# Mutating a minibinder against a bacterial cyclophilin-like protein

The target is a cyclophilin-like domain-containing protein from bacteria.

Target sequence: MKYSLFIVFFLSSLFTSLASCKKEASLPSNPDTEDTNSNNTLNPTGSQMRIKIGSSTFTATLYDNATATAFKALLPMTITMSELNGNEKYFDLADNLPATATNPGTIQNGDLMLYGSNTLVLFYKSFSTSYRYTKLGRINDTSGLAAALGSGNVLVTFELE

Starting binder: QEVFSSEELREYHRRRGAEIIQIFREFLAAKLSGSLSPSLEYRLHRMFEQFLDDYRRALAAQQ

All structures and outcomes here are computed predictions, not experimental measurements.

## Trial 1

Once I20V, R46L and Q62H are made in the starting binder, the predicted interaction weakens. The variant cannot be placed reliably on the target. The binder's Ile20 and Gln62 make no steady contact, but Arg46, on its second helix, forms a salt bridge with target Glu88, lies against Leu84 and Phe127, and hydrogen-bonds through its backbone to Asn85. Leucine cannot pair with a carboxylate, making R46L the likeliest cause.

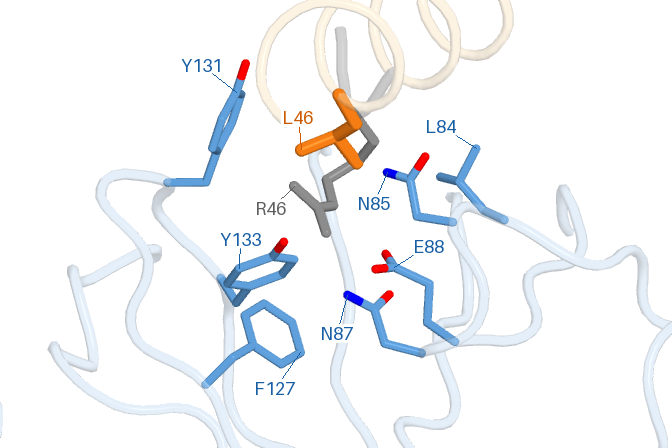
R46L near target Leu84, Asn85, Glu88 and Phe127, with the old side chain gray, the new one orange and target residues blue. Here and below, any dashes link polar atoms that lie close in one sampled model; a bond that most other predictions lack is treated as absent in the text.

## Trial 2

In the presence of L9I, H45W and F51V, predicted binding appears diminished. No dependable pose emerges. Of the three binder residues, only His45 steadily engages the target, hydrogen-bonding to Tyr115 and meeting Tyr131 through both ring and backbone. Tryptophan may be too bulky here, though the other mutations could disturb the binder's own packing.

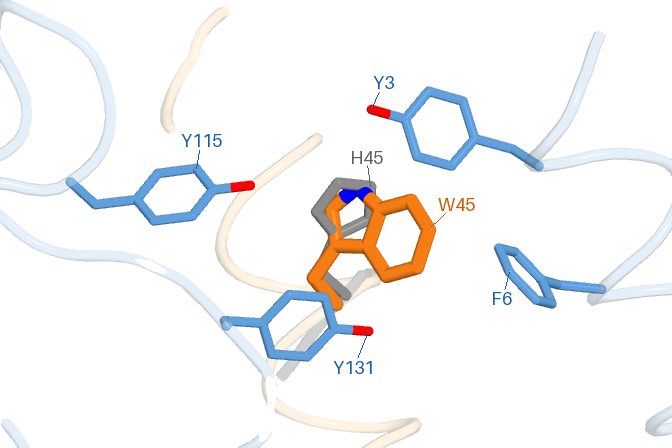
H45W laid onto the earlier design's pose, near target Tyr115 and Tyr131.

## Trial 3

For F24W with R46H, the prediction is weaker binding than the best design so far. The docking is again uncertain. The binder's Phe24 has no steady partner in the starting complex, so suspicion falls on position 46: histidine is shorter than arginine and mostly neutral, a poor match for target Glu88.

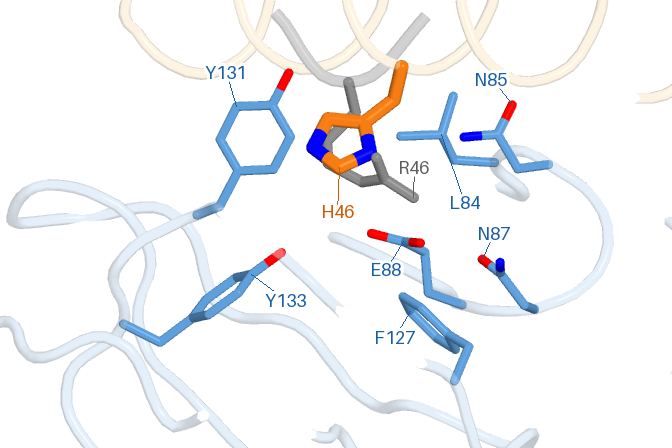
R46H near target Leu84, Asn85, Glu88 and Phe127.

## Trial 4

Adding R46Y and A61Q to the binder should make binding weaker. There is no convincing complex to inspect. The binder's Ala61 has no lasting target contact to lose, whereas tyrosine at 46 replaces a flexible cation with a rigid, neutral ring that cannot form the salt bridge to target Glu88.

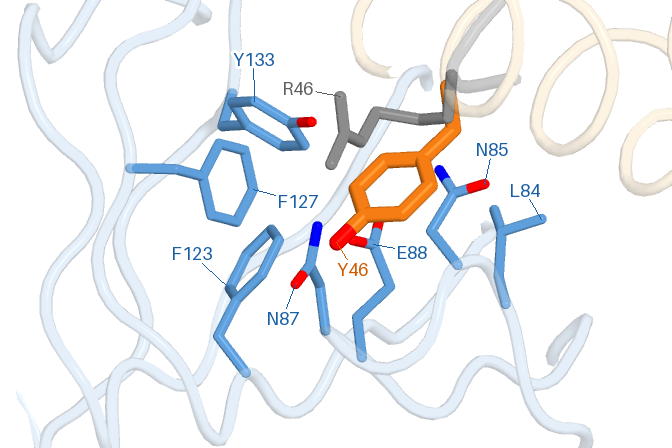
R46Y laid onto the earlier design's pose, near target Leu84, Glu88 and Phe127.

## Trial 5

With H45F, the complex is predicted to form more readily, and this becomes the best design so far. The binder's Phe45 keeps the packing and backbone hydrogen bond with target Tyr131, gives up histidine's bond to Tyr115, and the pose shifts. That polar contact seems dispensable. Taken with the tryptophan variant, the result suggests a preference for a hydrophobic ring of moderate size.

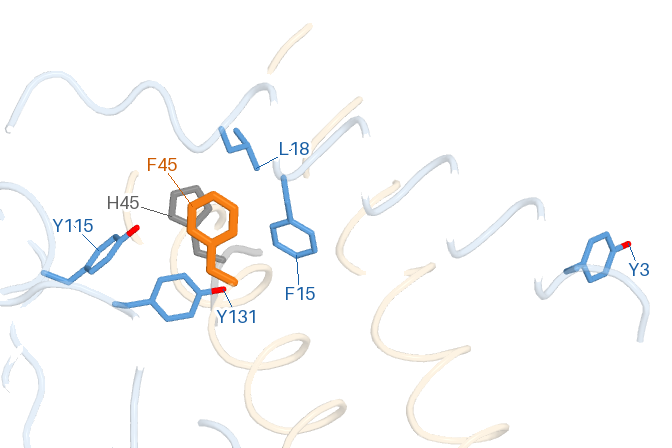
H45F near target Tyr115 and Tyr131.

## Trial 6

The variant with E41N and R46V is predicted to bind much less strongly than the best design so far. It finds no reliable orientation. The binder's Glu41 only grazes target Tyr115, so the more probable problem is Val46, which is uncharged, too short to reach Glu88 and, being β-branched, less suited to a helix.

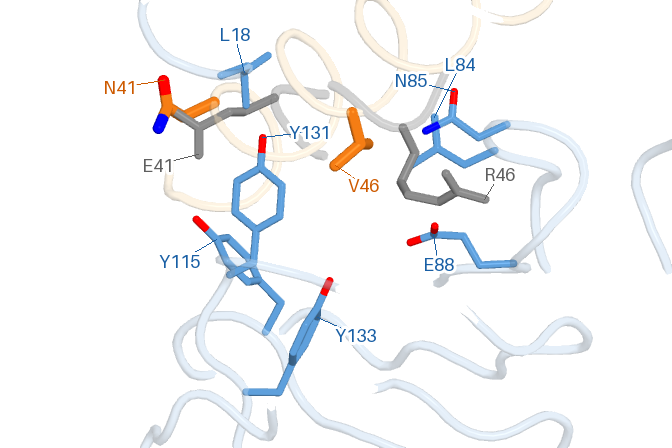
R46V and E41N near target Leu84, Glu88 and Tyr115.

## Trial 7

Once R43V, M47Q and E49K are made, the predicted interaction is severely undermined. The binding mode becomes unclear, and all three binder positions have something to lose. Arg43 hydrogen-bonds to target Tyr90 and, like Met47, rests on Leu84. Glu49 hydrogen-bonds to Thr129 and Ser130, including the latter's backbone, and lysine cannot accept hydrogen bonds as a carboxylate does. The blame cannot be divided.

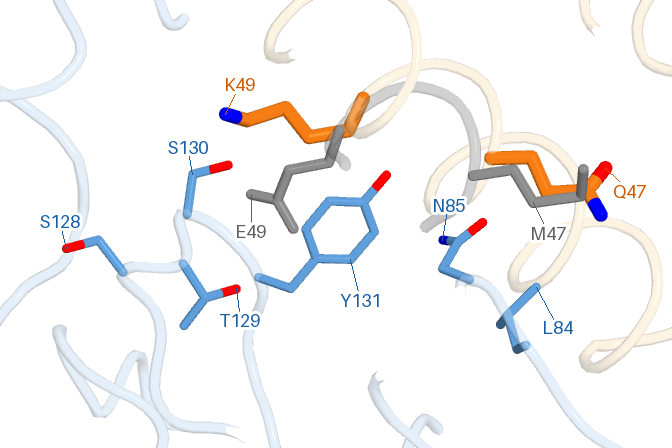
E49K and M47Q near target Leu84, Thr129, Ser130 and Tyr131.

## Trial 8

In the presence of S39K, L44M and E49K, modelled binding drops sharply. No trustworthy pose remains. The binder's Leu44 has no steady contact, but Ser39 sits against target Tyr90 and hydrogen-bonds to Asp92. Lysine might complement that acid, yet it may not fit so close an approach. E49K again removes the acceptor facing the target's Thr129 loop, and either change could be responsible.

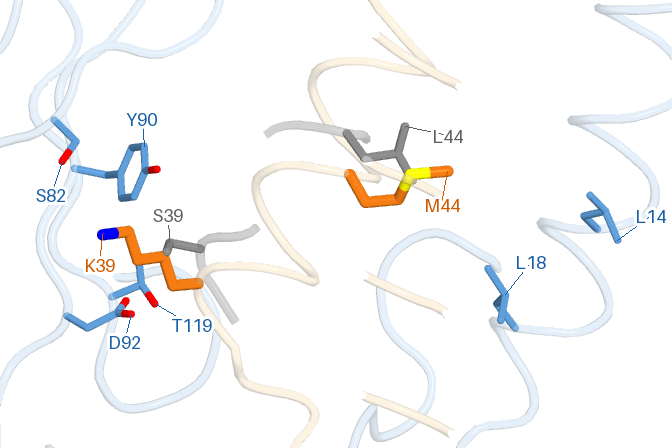
S39K and L44M near target Leu14, Leu18, Tyr90 and Asp92.

## Trial 9

For P38Q with R43K, the prediction is improved binding, and both are carried forward. At the start of the binder's second helix, Pro38 only brushes the target. Gln38 reaches Gly116 and hydrogen-bonds to the side chain and backbone of Ser117, an amide being well suited to this polar loop. Lys43 loses arginine's hydrogen bond to target Tyr90 and makes only glancing contact there and at Leu84. Glutamine is the more plausible source of the gain, but it is not tested alone.

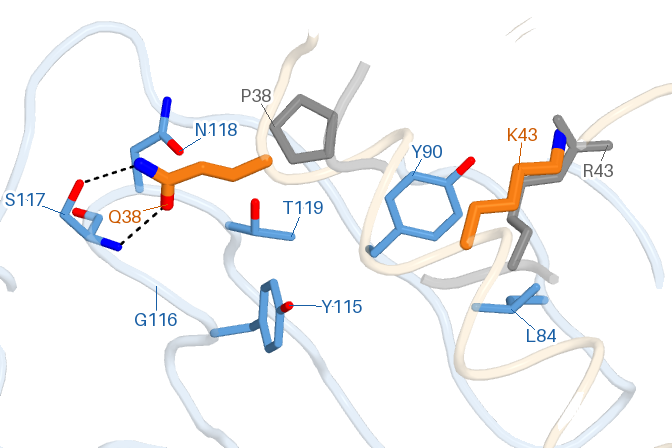
P38Q and R43K near target Leu84, Tyr90, Gly116 and Ser117.

## Trial 10

Adding A18R, F24R and S39G should make binding much tighter, and all three join the best design so far. The binder's Gly39 makes backbone hydrogen bonds to target Asp92 and Thr119, while Tyr42 gains packing against Tyr90 and Thr119. Removing the serine side chain may let the helix settle closer.

On the binder's first helix, Phe24 has by now come to rest on target Leu14 and Leu18. Arg24 stays against Leu14 and adds a hydrogen bond to its backbone. Position 18 has no steady target partner before or after. The credit belongs to the set.

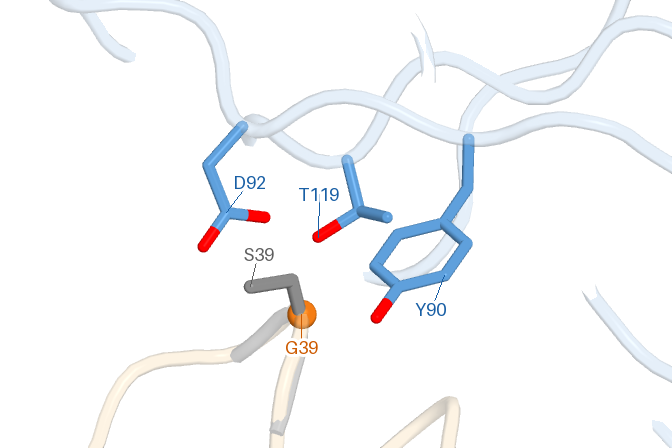
S39G near target Tyr90, Asp92 and Thr119.

## Trial 11

With R46Y alone, the complex is predicted to form far less readily. Its geometry can no longer be assigned with confidence. This isolates the binder's Arg46, which packs against target Leu84, Phe127 and Tyr131 while pairing with Glu88. A ring might seem at home among those hydrophobic neighbors, but the site apparently needs arginine's charge, shape or both.

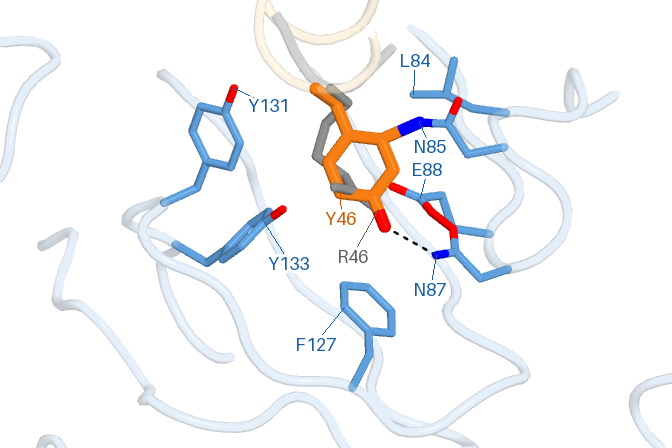
R46Y near target Leu84, Glu88, Phe127 and Tyr131.

## Trial 12

The variant with S5T and H13L is predicted to bind about as strongly as the best design so far, and is not kept. Neither binder position holds a target contact, although the pose shifts. The binder's Phe27 moves from target Leu18 to Cys21 and its Phe48 picks up Leu18. Meanwhile Gly39 loses target Thr119, Leu44 loses Phe15, and Glu41 nears the like-charged target Glu24. These changes may roughly cancel.

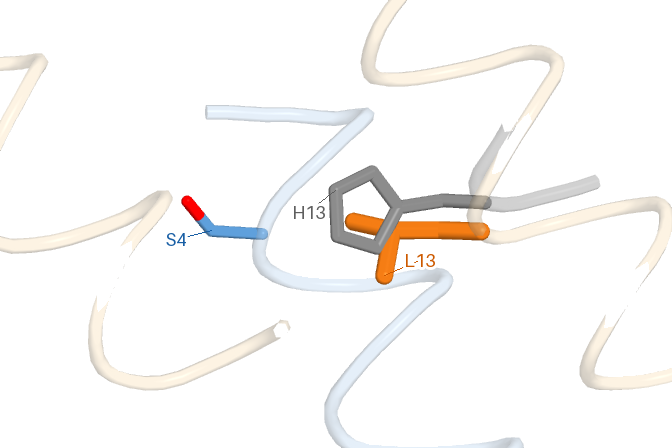
H13L near target Ser4.

## Trial 13

Once Y42F and R46E are made, the predicted interaction is greatly weakened. The binder has no well-defined seat. Its Tyr42 normally nestles among target Leu84, Tyr90, Tyr115, Thr119, Val121 and Tyr133, hydrogen-bonding to Glu88 and Tyr133. Phenylalanine lacks the hydroxyl for those bonds, and glutamate at 46 would face Glu88 with the same charge. Both strip partners from one target residue, so the hydroxyl's own worth remains unknown.

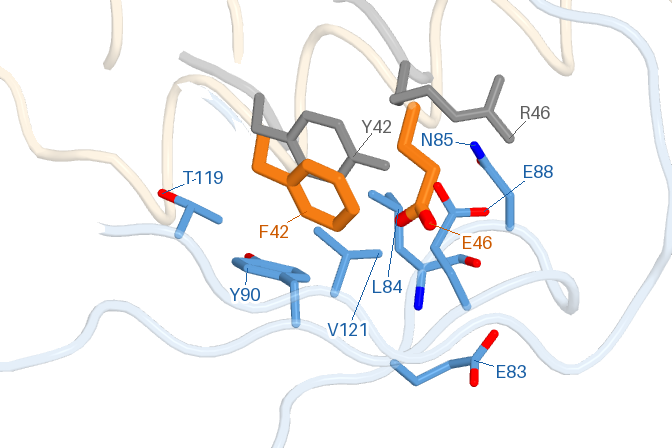
Y42F and R46E laid onto the earlier design's pose, near target Leu84, Glu88, Tyr90 and Val121.

## Trial 14

In the presence of K31W and Q38L, predicted binding appears greatly diminished. The binder's Leu38 still meets target Gly116 but loses glutamine's hydrogen bonds to Ser117 and the Asn118 backbone. Trp31 skims target Met1 and Ile7, where lysine had no steady contact, and the pose shifts, reshuffling the packing along the target's N-terminal helix. The result fits a need for polarity at 38, though tryptophan may contribute.

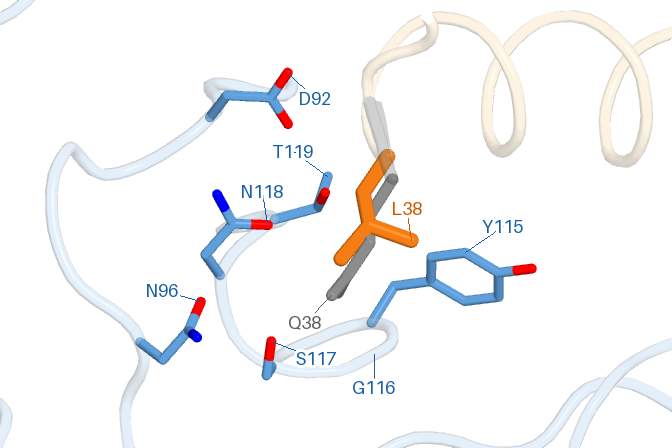
Q38L near target Gly116, Ser117 and Asn118.

## Trial 15

For R14K, Y42T and Q50E together, the prediction is much weaker binding. No credible pose is found. The binder's Arg14 makes only slight contact, but threonine at 42 would leave most of the tyrosine pocket empty. The binder's Gln50 lies against target Asn85 and hydrogen-bonds to Asn87, and glutamate would bring negative charge into the neighborhood of Glu88. Losing the ring is probably the larger cost.

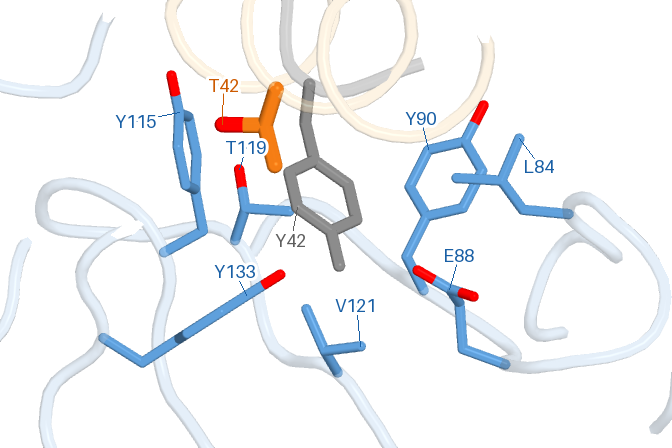
Y42T laid onto the earlier design's pose, near target Leu84, Glu88, Tyr90, Val121 and Tyr133.

## Trial 16

Adding H13L, I20L and L44F should make binding tighter, and this becomes the best design so far. The pose shifts along the target's hydrophobic N-terminal helix. The binder's Leu20 packs against Phe10 and Leu14, where isoleucine met Leu11. Phe44 only brushes target Leu14 and Ser17, where leucine rested on Phe15, and Leu13 makes no steady contact.

Elsewhere, the binder's Met47 gains target Leu84, Phe48 trades Leu11 for Leu18, and Phe27 leaves Leu18. Better overall hydrophobic fit is plausible, but the contacts single out no one mutation.

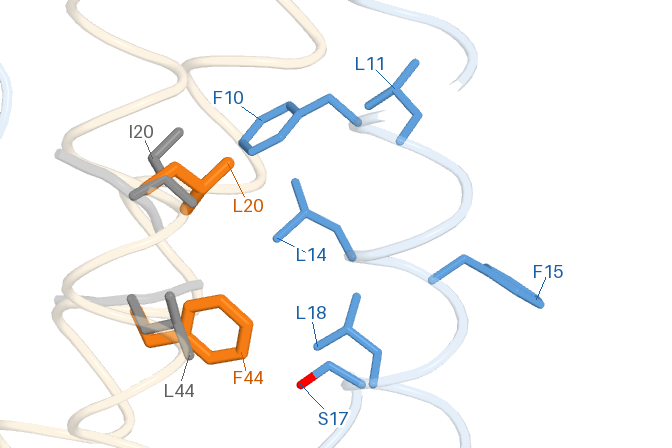
I20L and L44F near target Phe10, Leu11, Leu14, Phe15 and Ser17.

## Trial 17

With F27H, S37Q and R46K, the complex is predicted to form far less readily. The binder's Lys46 preserves the salt bridge to target Glu88 and the pose is still defined, but packing on Phe127 is lost. His27 gives up phenylalanine's contact with target Cys21, while Gln37, like serine, only grazes Asp92. Hydrogen bonds to target Thr119, Tyr115 and Thr129 also disappear. Charge at 46 may hold the pose without replacing arginine's broader packing, though F27H could share the blame.

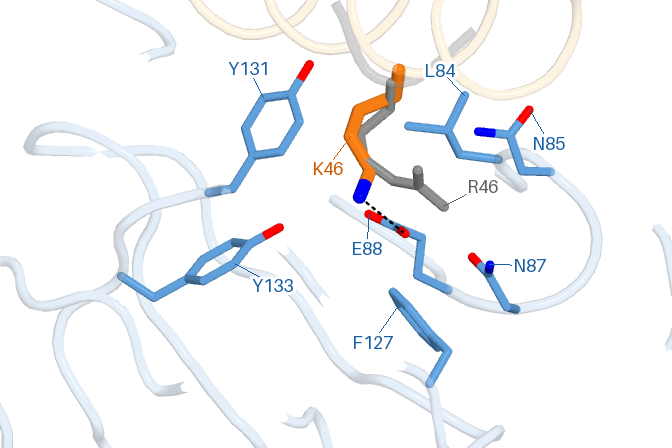
R46K near target Leu84, Glu88, Phe127 and Tyr131.

## Trial 18

The variant with Q38N, F51H and L52F is predicted to bind less strongly than the best design so far. The binder's shorter Asn38 hydrogen-bonds to target Asn118 but no longer to Ser117, suggesting that reach matters as well as polarity. His51 meets target Leu11 in place of phenylalanine's Ile7 and Phe10, putting a polar ring on a greasy surface. Phe52 gains target Phe15, but the shifted pose loses hydrogen bonds to Thr119 and Tyr115.

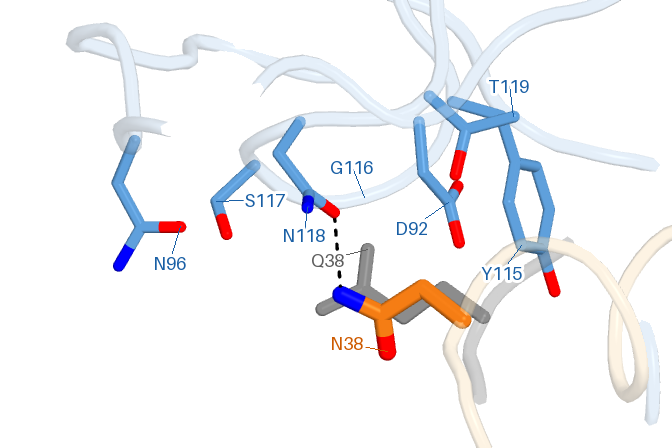
Q38N near target Gly116, Ser117 and Asn118.

## Trial 19

Once L9F, R24E and R46W are made, the predicted interaction is badly undermined. The variant cannot be docked with any certainty. The binder's Leu9 has no steady contact, but Arg24 lies along target Leu14 and hydrogen-bonds to Ser17, which the shorter, acidic glutamate may not reproduce. Bulky, neutral Trp46 forfeits the salt bridge to target Glu88, probably the main loss.

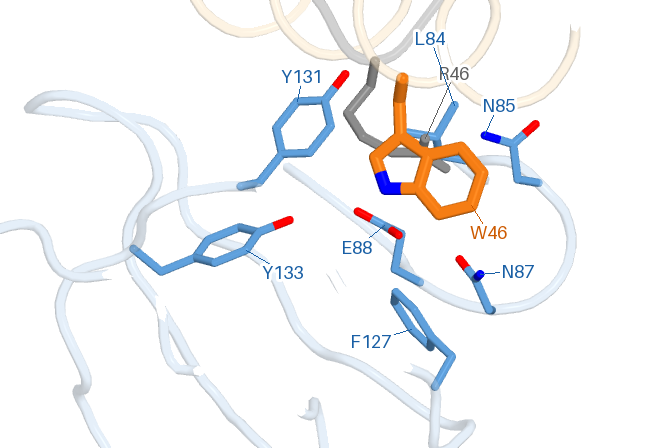
R46W near target Leu84, Glu88, Phe127 and Tyr131.

## What the target wants

The best design overall comes from trial 16. It carries H13L, A18R, I20L, F24R, P38Q, S39G, R43K, L44F and H45F, and is predicted to bind far better than the starting design, with a confidently modelled interface.

Final binder: QEVFSSEELREYLRRRGRELIQIRREFLAAKLSGSLSQGLEYKFFRMFEQFLDDYRRALAAQQ

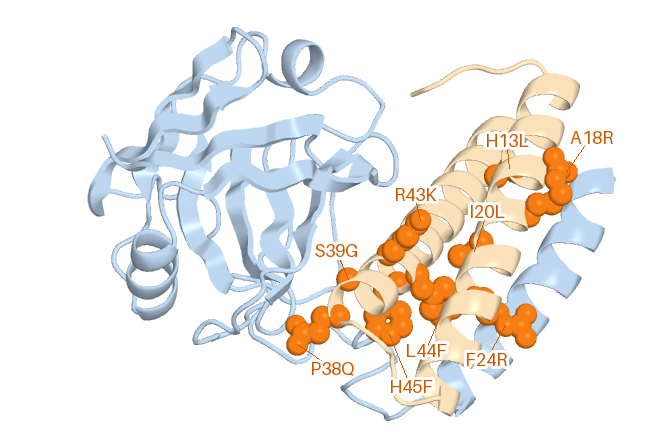
The final complex, with the target pale blue, the binder pale orange and side chains that differ from the start as orange spheres.

The predictions favor an interface carried by the binder's second helix, with Tyr42 and Arg46 converging on target Glu88. Position 42 appears to need a ring to fill the pocket around target Leu84, Tyr90 and Val121, probably with its hydroxyl. Position 46 favors arginine: every variant replacing it fares worse, although only tyrosine is tested alone.

Around that core, the predictions favor glutamine at binder position 38 to reach the target's Ser117 loop, glycine at 39 for a close approach to Asp92 and Thr119, and phenylalanine at 45 against Tyr131. The binder's Glu49 and Gln50 supply hydrogen bonds to target Thr129, Ser130 and Asn87. Its Leu20, Phe27, Phe48 and Phe51 offer hydrophobic surface to the target's N-terminal helix, with Arg24 bonding to Ser17, though these contacts move with the pose.

The predictions argue against replacing the binder's Arg46, shrinking Tyr42, placing lysine at 39 or 49, shortening Gln38 or making it hydrophobic, and putting tryptophan at 45 or histidine at 27 or 51. Most of these cautions come from combined mutations, so they are less certain than the single-mutation results at 45 and 46.